User: The target is a bacterial biotin/lipoyl-binding carrier protein: MTEVKAELVGNVWKITAKPGDQVAEDDVLMILESMKMEIPVTAPRAGRVSEIRVKETEVVKEGQVLVVLE

The starting design is a 92-residue minibinder: SIEEERERLKREFGRYFSLLVEEGEELVELMKDELSEDELRIFRYIVKQAAALYKRERRRYSIEEIGEIYFELYPSSAKAMLKNAKKAVALR

Folding the sequences together gives this model.
């Protein structure tokens, strides 16, 4: 089980992954917006998306869990 | 035109993409005193994401083509990386 965490403060611009998805390493899970830039959040390893813990438009903090991979 | 300028920036970014992928950590280090803490953190992160795209797509496309793909997907981040990469090169 792997927690995919925000590496910087931003807001959730677009969530592309869904619970149940099988993803590969480096697949884009969502896009954050920070300082007016698009910040892709990618899978650190292959796995199945167990949970999406945030919603679009939500502001996230550094270290906040965004996605759980199993 | 706006579209012509966008295409010019996209091609220029494609040409710089190999430098970002191959020497990204060195570019980030060169920019330590040029960027705020938050800007540096973002630059380090988006350089890492450029390398991730390269790793995934390198069997299908040339590195320059992957750079142009990155620009199409994330134009604001690509422009920031281009600006920072050009400054870093000027500093070394």
């Amino acid at each position: 089980m792997t927690e995919v965490k925000a590496e910087l403060v931003g807001n959730v611009w677009k969530i592309t992954a869904k619970p149940g998805d099988q993803v590969a390493e480096d697949d884009v899970l969502m896009i954050l917006e920070s300082m007016k830039m698009e910040i892709p959040v990618t899978a650190p390893r292959a796995g199945r998306v167990s949970e999406i813990r945030v919603k679009e438009t939500e502001v996230v903090k550094e270290g906040q869990v965004l996605v759980v991979l199993e | 035109s706006i579209e012509e300028e966008r295409e010019r920036l996209k091609r220029e970014f494609g040409r710089y993409f190999s430098l970002l992928v191959e020497e990204g950590e060195e570019l980030v280090e060169l920019m330590k005193d040029e960027l705020s803490e938050d800007e540096l953190r973002i630059f380090r992160y988006i350089v890492k994401q450029a390398a991730a795209l390269y790793k995934r797509e390198r069997r299908r496309y040339s590195i320059e083509e992957i750079g142009e793909i990155y620009f199409e997907l994330y134009p604001s981040s690509a422009k920031a990386m281009l600006k920072n990469a050009k400054k870093a090169v000027a500093l070394r």

Where do they meet?

Expert: The binder covers the target's stretch from M35 to T42, plus nearby loops. Target L8, M35, M37, I39 and P40 offer a nonpolar surface, while E7, E25, D26, D27, E38 and E62 supply negative charge. The binder's second helix lies across this site, and the start of its fourth helix meets target E38. All structures and effects described here are computed, not measured.

User: What does the binder substitution E39S do in the second helix?

Expert: It is expected to hurt. Binder E39 rests against target M35, and with serine the model finds no reliable placement for the binder. Glutamate's longer side chain may provide packing that serine cannot. The starting design remains the baseline, the best so far, on which the next step builds.

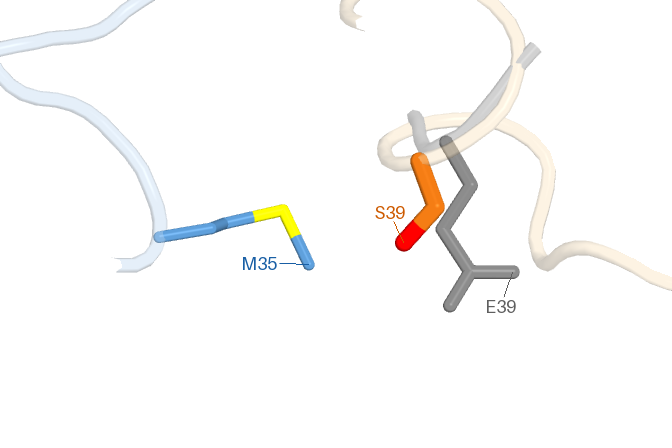
E39S beside target M35, with the old side chain in gray, the new one in orange and target residues in blue. Each close-up shows one of several predicted models, with close polar atoms joined by dashes; the text follows the consensus of the predictions, so the two can differ.

User: And I46L, on the same helix?

Expert: This design is more likely to bind, by the model. Isoleucine only grazes target I39, whereas leucine settles against it, although binder S76 loses contact with target M37. The two side chains are the same size, so the gain probably comes from where they branch. I46L joins the baseline.

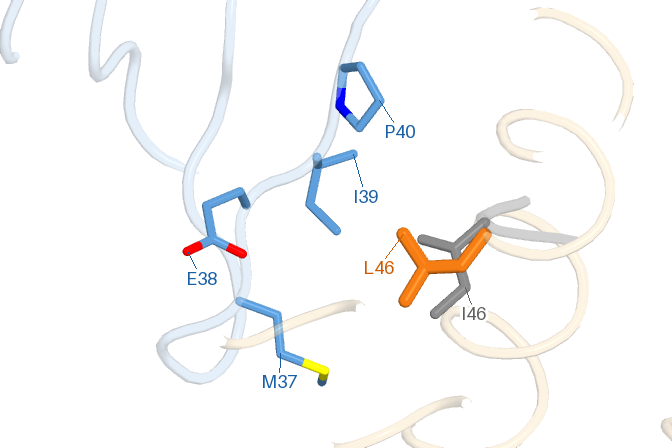
I46L with target M37, E38, I39 and P40.

User: What about K55R, farther along that helix?

Expert: It is expected to help a great deal, and is carried forward. Lysine forms salt bridges with target E25 and D26, while arginine pairs with D26 alone. Its flat, charged tip may fit that carboxylate better, but the contacts do not explain so large a gain.

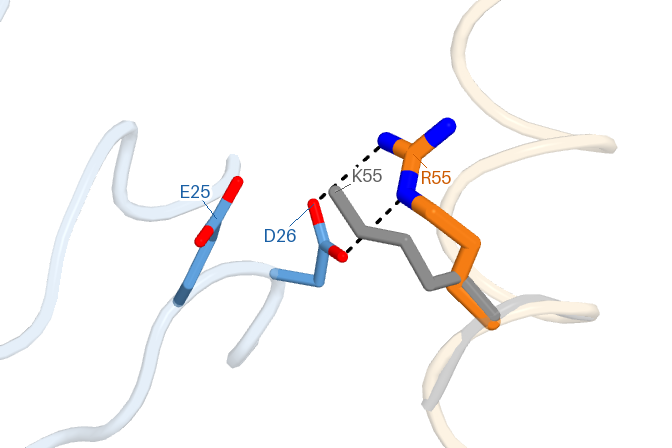
K55R near target E25 and D26.

User: How do S76N and A80F fare together in the fourth helix?

Expert: The pair makes binding more likely, by the model, and both enter the baseline. Binder N76 keeps serine's backbone and side-chain hydrogen bonds to target E38 and adds packing against it. Binder F80 lies against target M37, which alanine hardly reaches. Aromatic rings generally suit methionine, but this step cannot divide the credit.

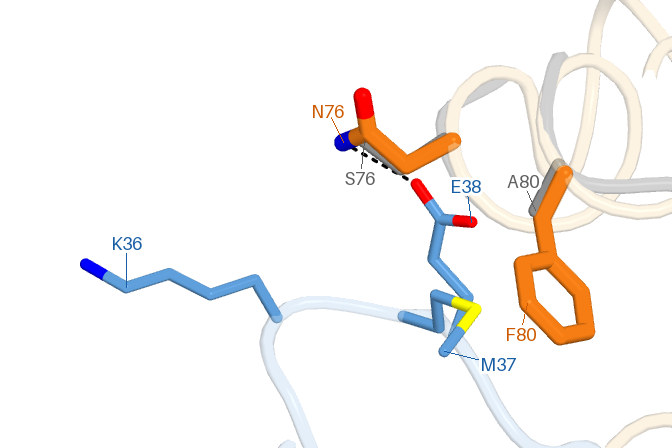
S76N and A80F with target K36, M37 and E38.

User: What happens with Y70W, in the third helix?

Expert: The model expects it to help, so it is kept. Tyrosine has no lasting contact with the target, while tryptophan reaches target P40, plausibly because its larger surface can cover the proline ring. Binder Q49 also gains a hydrogen bond to that proline's backbone.

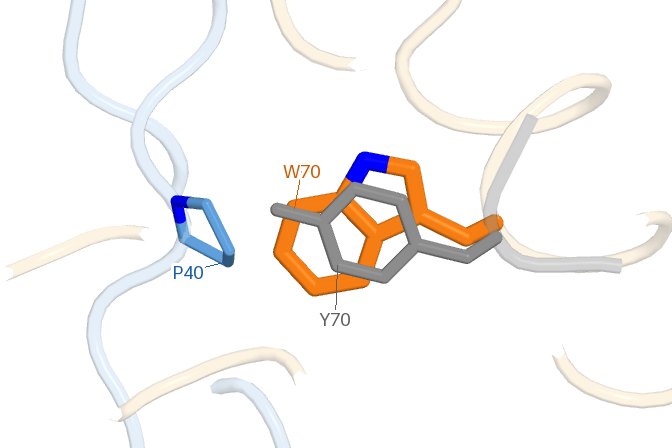
Y70W and target P40.

User: Suppose R41K and Q49L are combined in the second helix.

Expert: Binding becomes far less likely, by the model, and the baseline stands. Binder K41 retains arginine's salt bridge to target E62 and adds contact with target L8. Binder L49 still touches target P40, but cannot make glutamine's hydrogen bonds to the P40 backbone and target T42. Binder W70 also loses its contact with that proline.

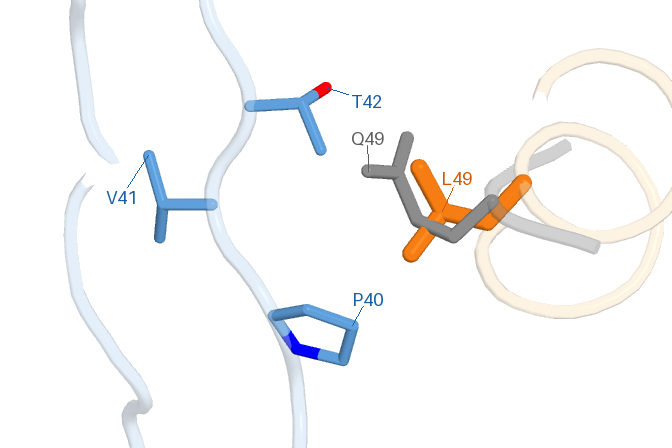
Q49L with target P40, V41 and T42.

User: And R41K alone?

Expert: The prediction is about level, so the baseline keeps R41. Lysine again pairs with target E62 and touches L8, suggesting that either positive side chain serves. This points to Q49L as the cause of the previous loss, probably through the missing hydrogen bonds.

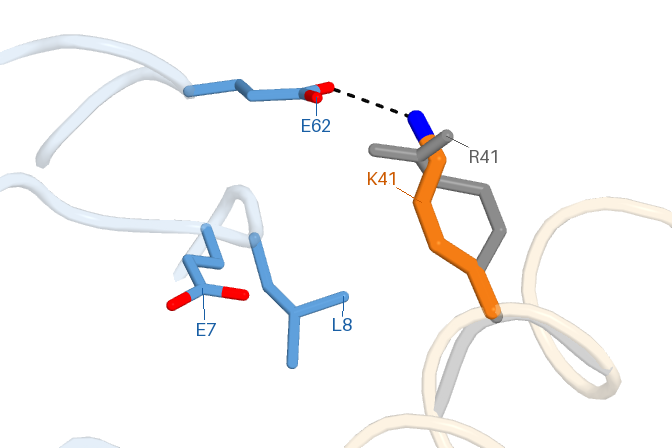
R41K with target E7, L8 and E62.

User: What does I42F do, one position along?

Expert: It is expected to hurt and is set aside. Isoleucine nestles among target L8, S34, M35 and M37. Phenylalanine touches these and target I39 too, but binder E39 loses target M35, and binder Q49 loses its hydrogen bond to target P40. The bulky ring may push its neighbours out of position.

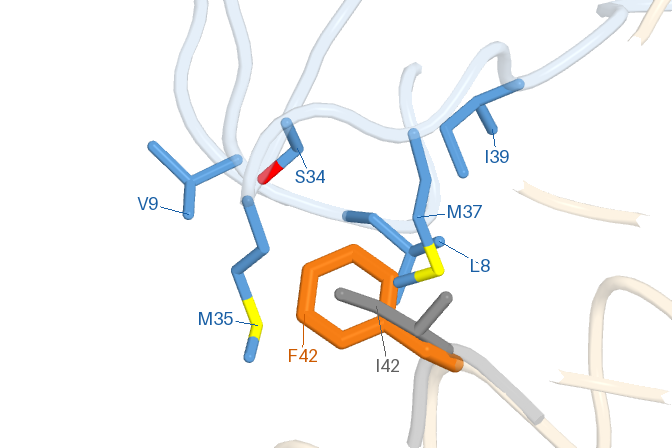
I42F among target L8, V9, S34, M35, M37 and I39.

User: How about A52K, also in the second helix?

Expert: By the model, it makes little difference, and A52 stays. Lysine preserves alanine's contact with target D26 and adds a hydrogen bond to target T42. The cost of holding a flexible side chain still may cancel that bond's benefit.

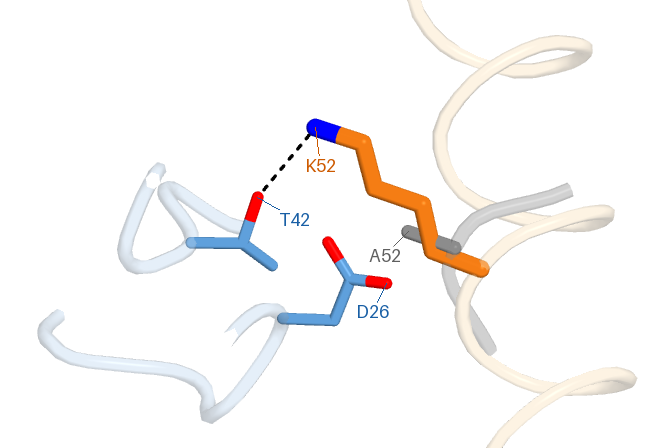
A52K with target D26 and T42.

User: What follows from S77F, in the fourth helix?

Expert: The design is far less likely to bind, by the model, and is dropped. The backbone of binder S77 hydrogen-bonds to target E38, whereas phenylalanine leaves the whole binding arrangement uncertain. A backbone approaching this closely may leave no room for a ring.

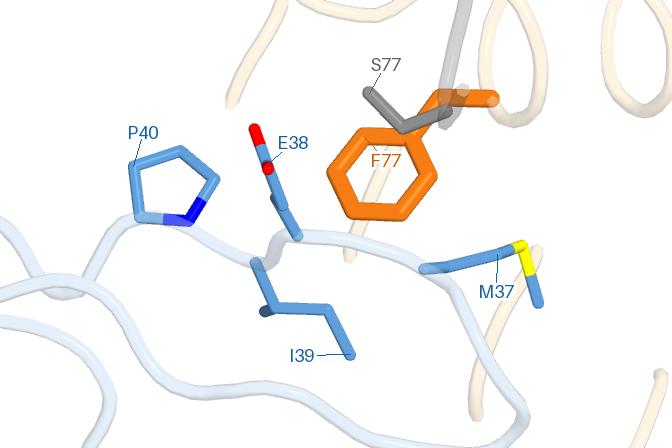
S77F with target M37, E38, I39 and P40.

User: Back on the second helix, what about I42V?

Expert: The predicted outcome is essentially unchanged, so I42 remains. Valine keeps isoleucine's contacts with target L8 and M37 while giving up S34 and M35. The position seems to tolerate a slightly smaller nonpolar residue better than a larger one.

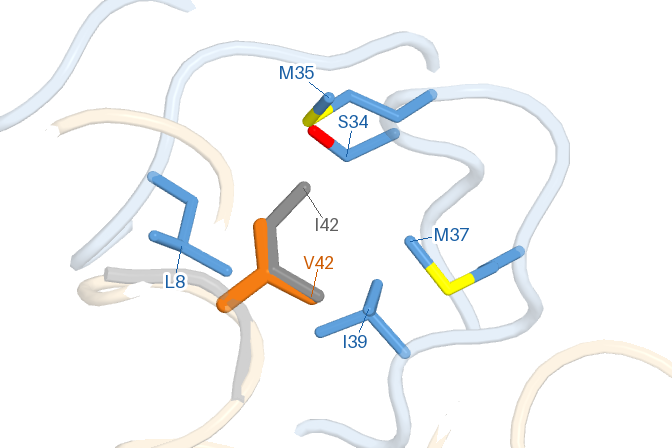
I42V among target L8, S34, M35, M37 and I39.

User: And S77L?

Expert: It is expected to hurt badly, and serine stays. In place of the baseline's backbone hydrogen bond to target E38, there is no dependable complex to inspect. Since leucine and phenylalanine fare alike, the trouble may be bulk or lost polarity rather than the ring itself.

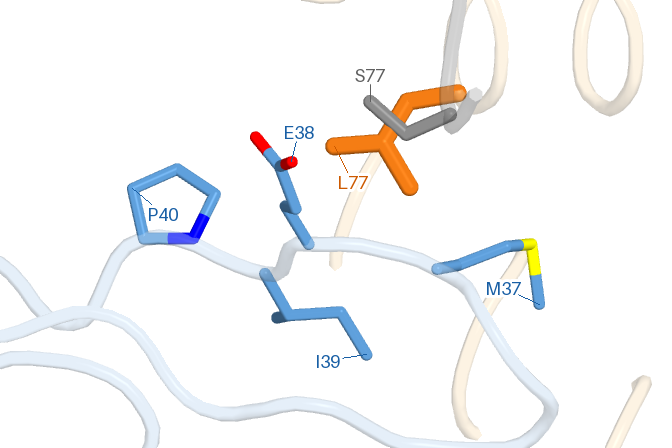
S77L with target M37, E38, I39 and P40.

User: How does A52Q compare with the baseline?

Expert: It is less likely to bind, by the model, and is not kept. Like lysine, glutamine maintains the contact with target D26 and adds a hydrogen bond to T42. Here, though, target P40 loses both its hydrogen bond from binder Q49 and its packing with binder W70. That disturbance may be what separates the two substitutions.

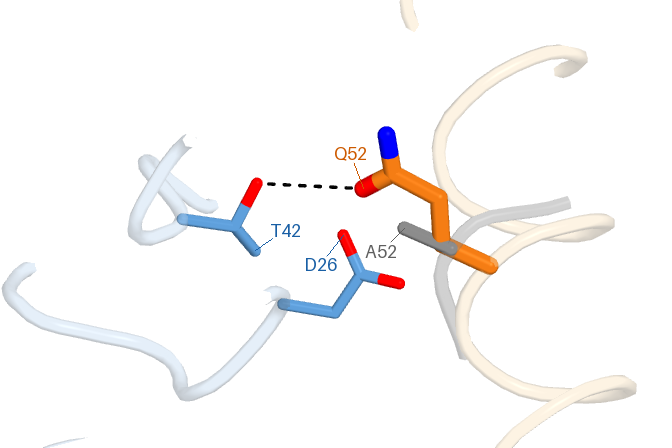
A52Q with target D26 and T42.

User: What is the effect of R55V?

Expert: The model expects it to hurt greatly, so R55 is retained. Arginine's salt bridge to target D26 gives way to a glancing touch from valine, and binder Q49 loses its hydrogen bond to target P40. A new bond from binder R56 to the target D26 backbone does not compensate. This acidic loop appears to favor a long, positive partner.

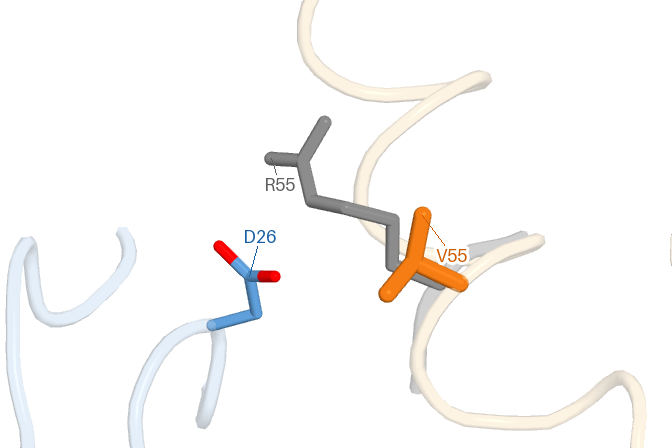
R55V beside target D26.

User: And K48Y, in the middle of that helix?

Expert: By the model, binding is much less likely, leaving the baseline as it is. Lysine forms a salt bridge with target E7, while tyrosine finds no stable partner. Binder Q49 gains packing against target T42 but loses its hydrogen bond to target P40. Removing the charge is a likely cause.

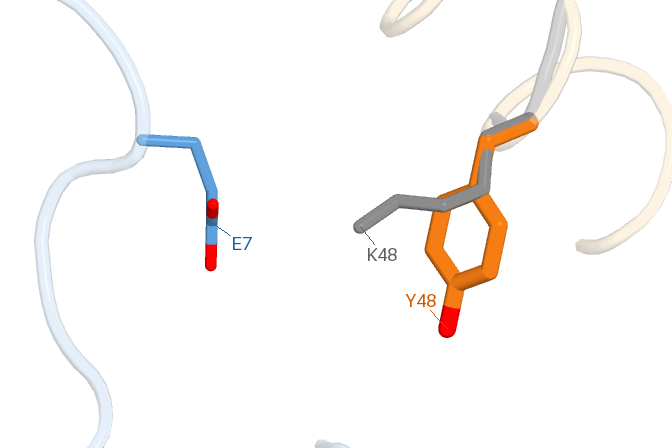
K48Y beside target E7.

User: What about L46N together with Y74L, in the loop before the fourth helix?

Expert: Together they are expected to hurt severely, and neither is adopted. In the baseline, binder L46 meets target I39, and binder Y74 spreads over target I31, E38 and P40. The variant cannot be placed with confidence. Putting a polar amide against I39 and removing a broad ring could each spoil packing, but this step does not separate them.

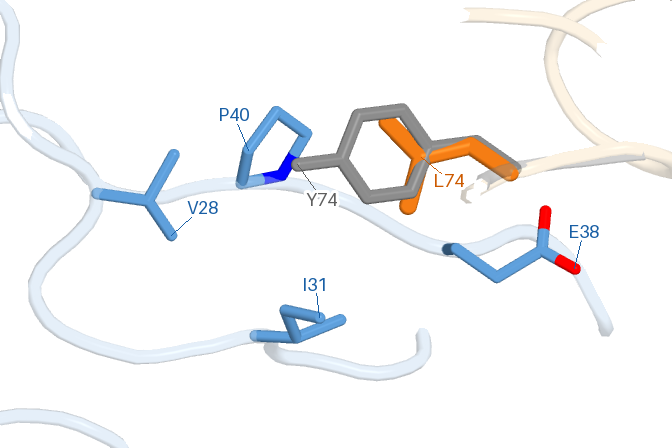
Y74L with target V28, I31, E38 and P40.

User: Which design comes out best overall?

Expert: The one carrying I46L, K55R, Y70W, S76N and A80F. By the model, it is far more likely to bind than the start, and its interface is confidently predicted.

Its sequence is: SIEEERERLKREFGRYFSLLVEEGEELVELMKDELSEDELRIFRYLVKQAAALYRRERRRYSIEEIGEIWFELYPNSAKFMLKNAKKAVALR

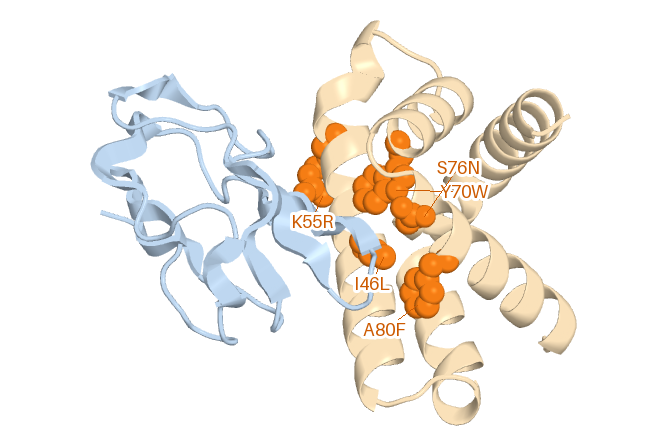
The whole final complex, with the target in pale blue, the binder in pale orange and side chains that differ from the start as orange spheres.

User: So what does this target want from a binder?

Expert: The predictions favor closely fitted nonpolar side chains at the centre: isoleucine or valine at binder position 42 against target L8 and M37, and leucine at 46 against target I39. Binder W70 and Y74 cover target P40 and binder F80 covers target M37, though Y74 and F80 are only assessed in paired substitutions.

Around that core, they favor positive charges facing the acidic loops: arginine or lysine at binder position 41 for target E62, lysine at 48 for target E7, and especially arginine at 55 for target D26. They also favor keeping the hydrogen bonds from binder Q49 to target P40 and T42, and from binder N76 and S77 to target E38.

On the binder, the predictions argue against serine at 39, phenylalanine at 42, leucine at 49, glutamine at 52, losing the charge at 48 or 55, and bulky nonpolar residues at 77. An added contact is not expected to help when it disturbs those already in place.